Side-chain replacements in a nanobody against a T9SS C-terminal target domain-containing protein

The starting design was a 126-residue nanobody, modelled with its CDR3 lying along a strand of a bacterial T9SS C-terminal target domain-containing protein.

Target sequence: MLSVKPISENIPNEFQLYQNYPNPFNPSTEIKFSIPNDVHVNIRIYNLTGEEVLTLLDEDKTTGYYSIIFEGSNFASGVYFYKLEAGSFSDVKKMVLIK

Starting nanobody: QVQLQESGGGLVMTGGSLRLSCAVSGRTSSIQAMAWFRQAPGKEREFVSGMILYDGSTYSADSVKDRFTISRDKTKNTVYLQMNSLKPEDTAVYYCAASLLGLWGGEYRPSQYDYWGQGTQVTVSS

Numbering runs sequentially along each chain, not by an antibody scheme. In CDR3, G102 and W104 paired backbone to backbone with target S67 and Y65. L101 lay against target L57, K61, Y66 and I68, and D114 formed a salt bridge with target K61. CDR2 reached the target's N-terminal stretch and I69.

All structures and outcomes here were computed, and none was measured experimentally. Each candidate was compared with the parent sequence, meaning the best design up to that point. Replacements are always in the nanobody.

G106->F was predicted to be very harmful. This CDR3 glycine had shared a backbone hydrogen bond with target S8, and the variant could not be placed reliably. The loop may need glycine's flexibility or small size here.

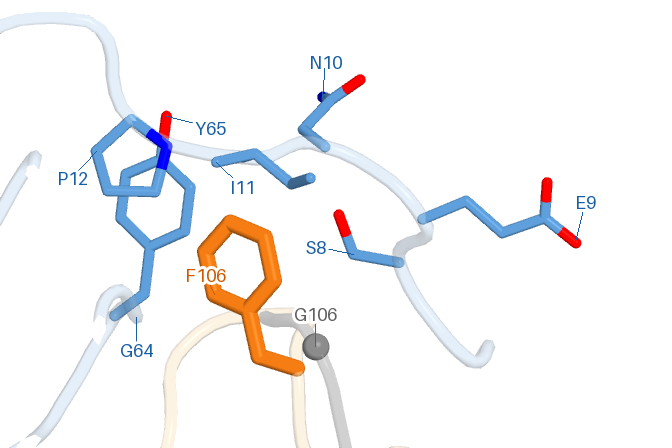
G106->F laid onto the earlier pose near target S8, N10 and Y65, with the old side chain gray, the new one orange and the target blue. Throughout, dashed lines are the polar contacts of just the one model drawn; the text follows the consensus of the predictions, so the two can differ.

S29->R + L103->I improved the modelled interface and became the parent sequence. Position 29, in CDR1, had no stable contact either way. In CDR3, I103 kept leucine's contact with target Y66 but lost its hydrogen bond to target K5. The pose shifted: E107 paired with the backbone of target N10, R109 met target T63, S111 let go of target T62, and D55 neared the like-charged target E30. Neither replacement can be credited alone.

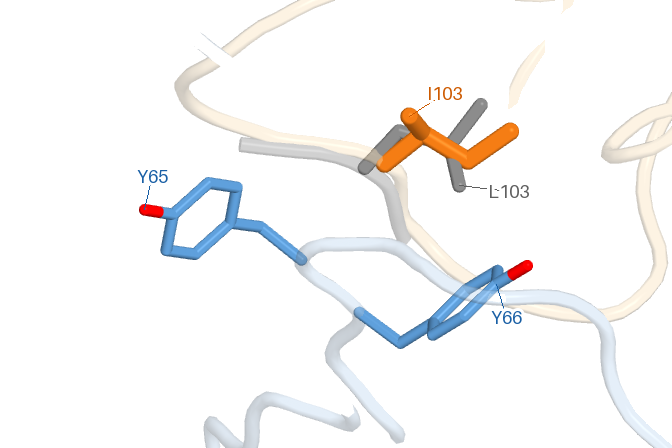
L103->I beside target Y65 and Y66.

L100->G gave a predicted gain and was carried forward. Neither residue at this CDR3 position held a steady contact, and E107 lost its backbone bond to target N10, so the contacts do not explain the gain. Glycine may have eased the loop's conformation.

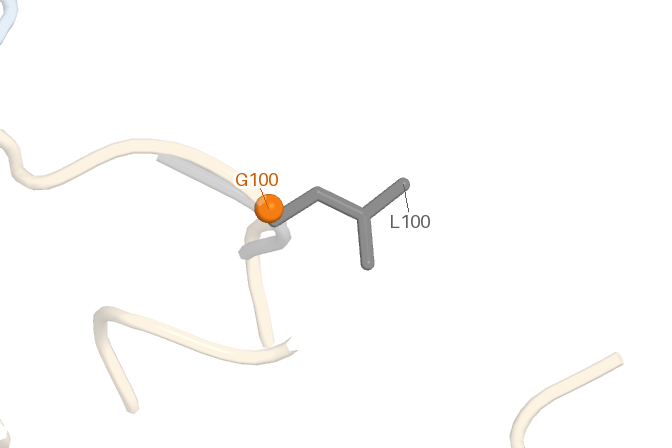
L100->G, with no target residue close enough to be drawn.

S111->D made a much poorer predicted binder. The CDR3 serine had by now settled against target T62, which aspartate only grazed. Q112 gained a hydrogen bond to the backbone of target T63, but Q32, I103 and E107 lost contact with target I69, Y66 and N10, respectively. A negative charge may be unwelcome here.

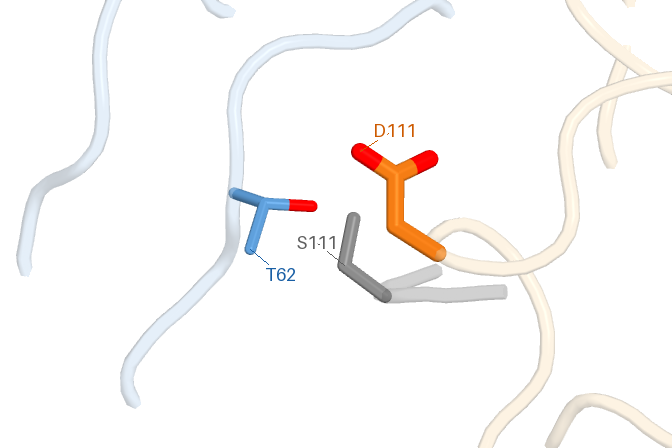
S111->D beside target T62.

With L101->F, the nanobody was far less likely to bind, by the model. Leucine had nestled among target L57, K61, Y66 and I68, whereas the variant had no dependable placement. This largely hydrophobic site probably could not accommodate a larger, rigid ring.

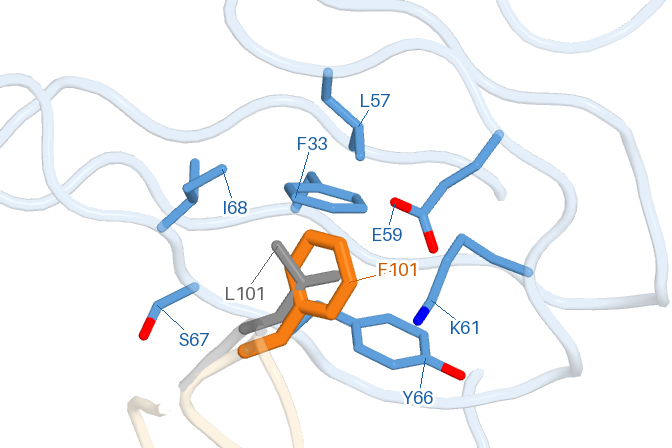
L101->F among target residues including L57, K61, Y66 and I68.

S111->N was predicted to be harmless, with no clear gain, so the parent sequence stayed. Asparagine preserved the contact with target T62, and Y54 added a hydrogen bond to the backbone of target S28. Since asparagine is about the size of aspartate, charge was the likelier problem with D111.

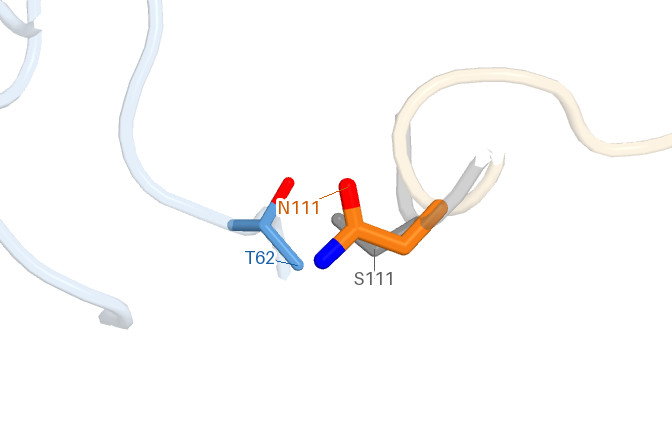
S111->N beside target T62.

G102->K brought a large predicted loss. Lysine kept the backbone pairing with target S67, leaned against that residue and formed a salt bridge with target E30, while R109 lost its packing with target T63. The contacts alone do not explain so large a loss, but a side chain here may strain the paired backbone.

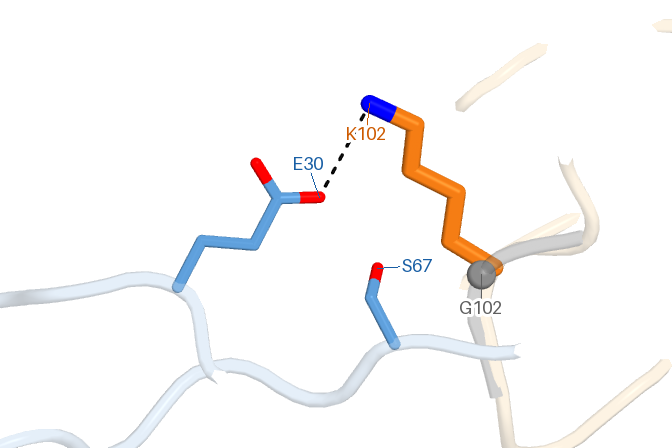
G102->K with target E30 and S67.

The modelled interface deteriorated sharply with S111->H + Q112->W. These CDR3 residues had rested on target T62 and Y66, and no trustworthy pose emerged once both were enlarged. Crowding is plausible, though either replacement could be responsible.

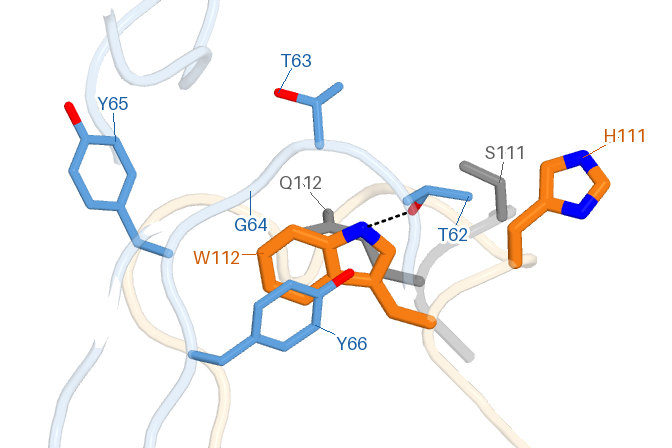
S111->H + Q112->W beside the target stretch from T62 to Y66.

G102->S + R109->S was predicted to be strongly harmful. G102 had paired with target S67, and R109, also in CDR3, had lain against target T63 and hydrogen bonded to its backbone. The variant's position was uncertain, and the two effects cannot be separated.

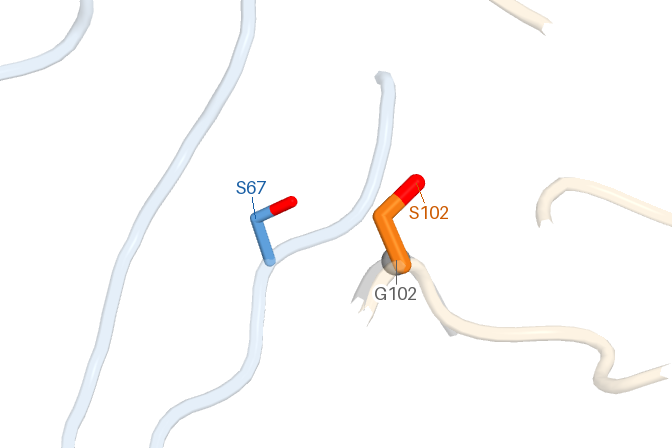
G102->S beside target S67.

Y54->M + R109->S produced a far poorer predicted binder. In CDR2, tyrosine had covered target E30 and I69, but methionine reached only I69. Serine, much shorter than arginine, lost target T63. The pose moved, giving S111 a hydrogen bond to target T62 while Q32 and E107 lost their partners. Either replacement might have loosened the fit.

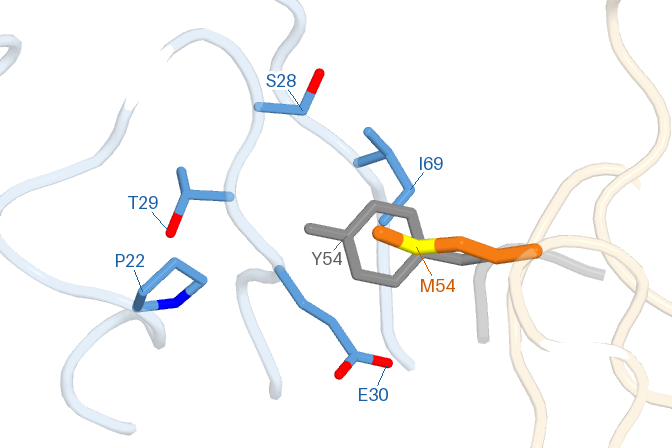
Y54->M near target S28, T29, E30 and I69.

Y54->W + G102->Y led to a steep predicted loss. Tryptophan retained target I69 but not E30. Y102 kept the backbone pairing, hydrogen bonded to target E30 and S67, and lay against both and I69, while W104 also met S67. The added contacts did not compensate, which fits a preference for glycine at 102, although W54 may share the blame.

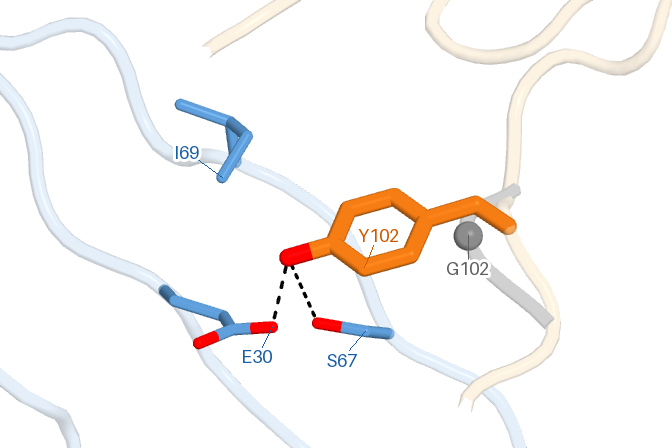
G102->Y with target E30, S67 and I69.

Q112->N left the nanobody much less likely to bind, by the model. Asparagine kept glutamine's contact with target Y66 and added hydrogen bonds to target T62, Y66 and the T63 backbone. Meanwhile, R109 lost its own bond to that backbone. The shorter amide may have competed with arginine or pulled the loop out of position.

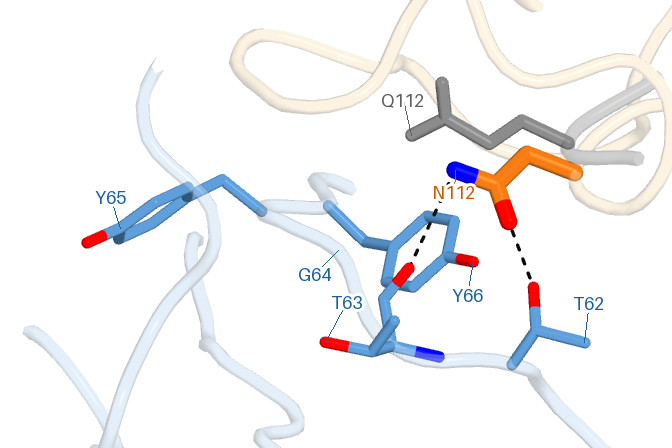
Q112->N near target T62, T63 and Y66.

G105->T + D114->S, both in CDR3, made the modelled interface deteriorate greatly. Threonine rested on target Y65, which glycine had only brushed, and W104 gained contact with target S67. S114 escaped the like-charged target E59 but gave up the salt bridge with target K61. Either the missing bridge or a stiffer loop could account for the result.

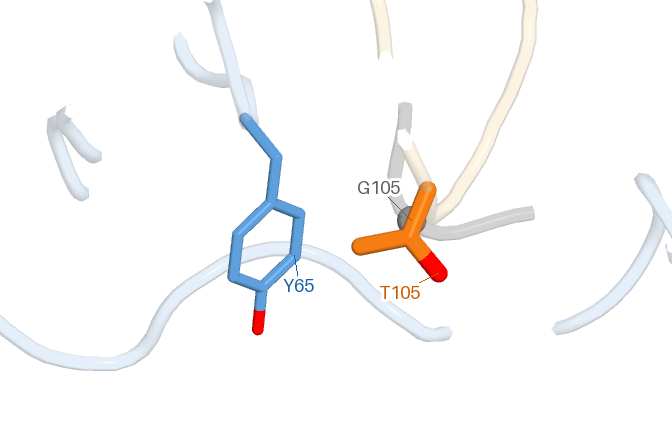
G105->T beside target Y65.

E107->I was a large predicted loss. This CDR3 glutamate had lain against target N10, while isoleucine found no lasting partner. W104 gained contacts with target F33 and S67, and R109 traded packing on target T63 for I11, but Q32 and I103 lost target I69 and Y66. A branched hydrophobic residue seemed ill suited to this polar loop.

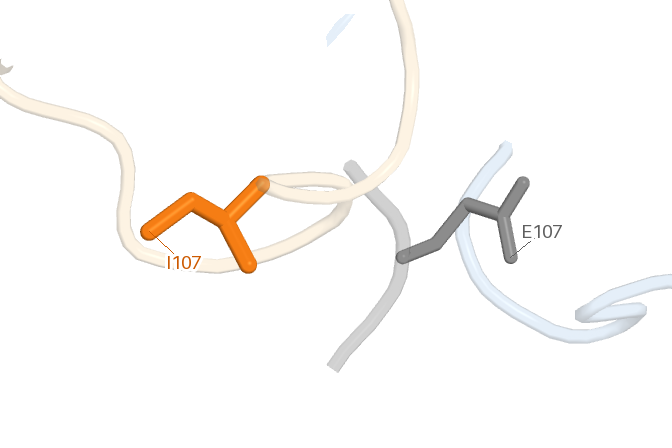
E107->I, with the old binder laid onto the new pose and no target residue close enough to be drawn.

S99->N was predicted to be harmful. Both side chains at this early CDR3 position only skimmed target K61, so the contacts offer no explanation.

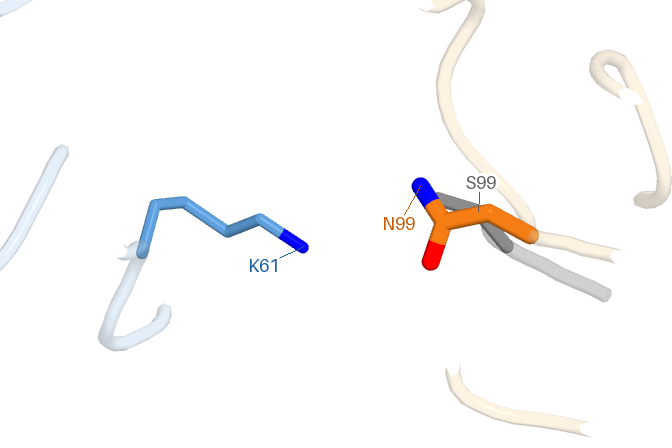
S99->N near target K61.

G106->T made a poorer predicted binder. In this parent sequence, glycine had only slight contact with target N10, and threonine added a hydrogen bond to it. That bond apparently did not repay the loss of glycine's freedom.

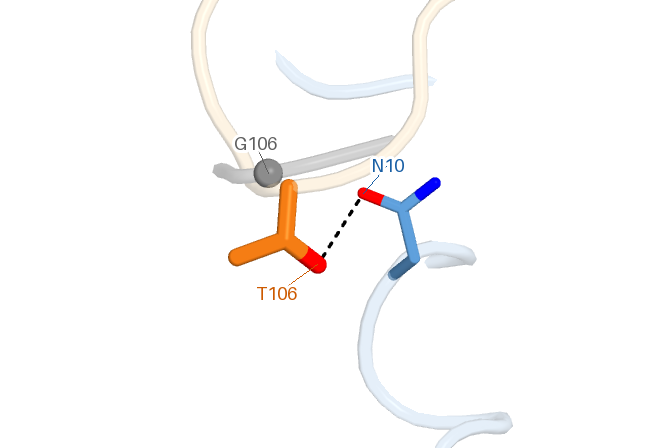
G106->T beside target N10.

With G106->V, the predicted loss was large. Valine sat against target N10 without a hydrogen bond. Threonine has a similar shape, so its hydroxyl may have softened the penalty, but phenylalanine, threonine and valine all fared worse than glycine.

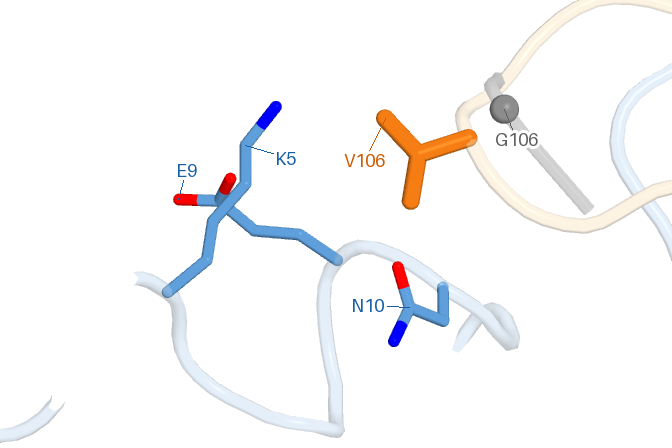
G106->V near target K5, E9 and N10.

I52->N was predicted to be helpful and was kept. Isoleucine at this CDR2 position had no steady contact, whereas asparagine hydrogen bonded to target E30. Nearby Y54 also gained hydrogen bonds to target S28 and its backbone. The amide probably gave the carboxylate a suitable partner and helped seat CDR2.

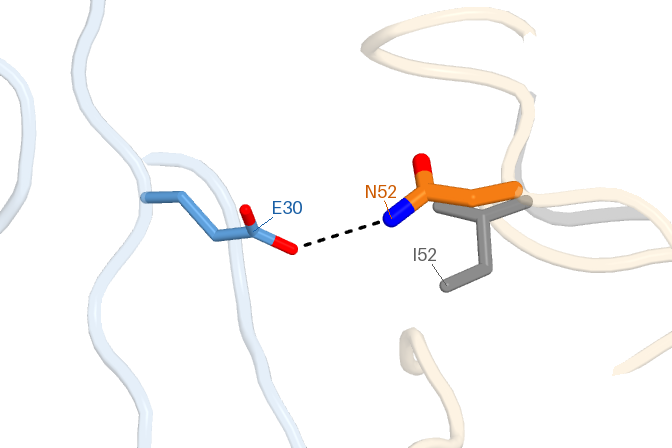
I52->N with target E30.

That candidate was the best overall, carrying S29->R + I52->N + L100->G + L103->I. It was a far better predicted binder than the starting design, and its interface was modelled with confidence.

Final nanobody: QVQLQESGGGLVMTGGSLRLSCAVSGRTRSIQAMAWFRQAPGKEREFVSGMNLYDGSTYSADSVKDRFTISRDKTKNTVYLQMNSLKPEDTAVYYCAASGLGIWGGEYRPSQYDYWGQGTQVTVSS

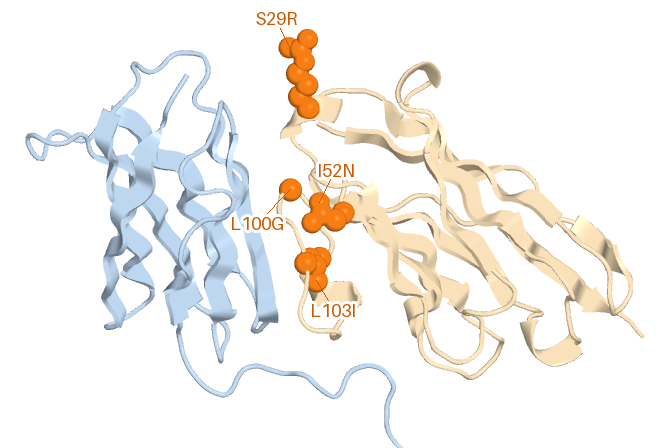
The final complex, with the target pale blue, the nanobody pale orange and the side chains that differ from the start as orange spheres.

For this target, the predictions favored a CDR3 that paired with the strand at target Y65 and S67 through W104 and G102. Tryptophan also covered target Y18, K32, Y65 and Y66, though it was never replaced. The site around target L57 and I68 suited leucine at 101, and target Y66 was flanked by I103 and Q112. Polar residues held the edges: N52 at target E30, E107 at target N10, and a small, neutral serine or asparagine at 111. Y54 and Q32 covered target I69, R109 held target T63, and D114 bridged to target K61, although Q32 was never varied and the others changed only in paired replacements.

The predictions also favored glycine at 100, 102 and 106 and serine at 99. They argued against an aromatic ring at 101, a hydrophobic residue at 107, a negative charge at 111 and a shorter amide at 112. Added hydrogen bonds or salt bridges often accompanied predicted losses within CDR3, while a new polar contact from CDR2 to target E30 came with a predicted gain.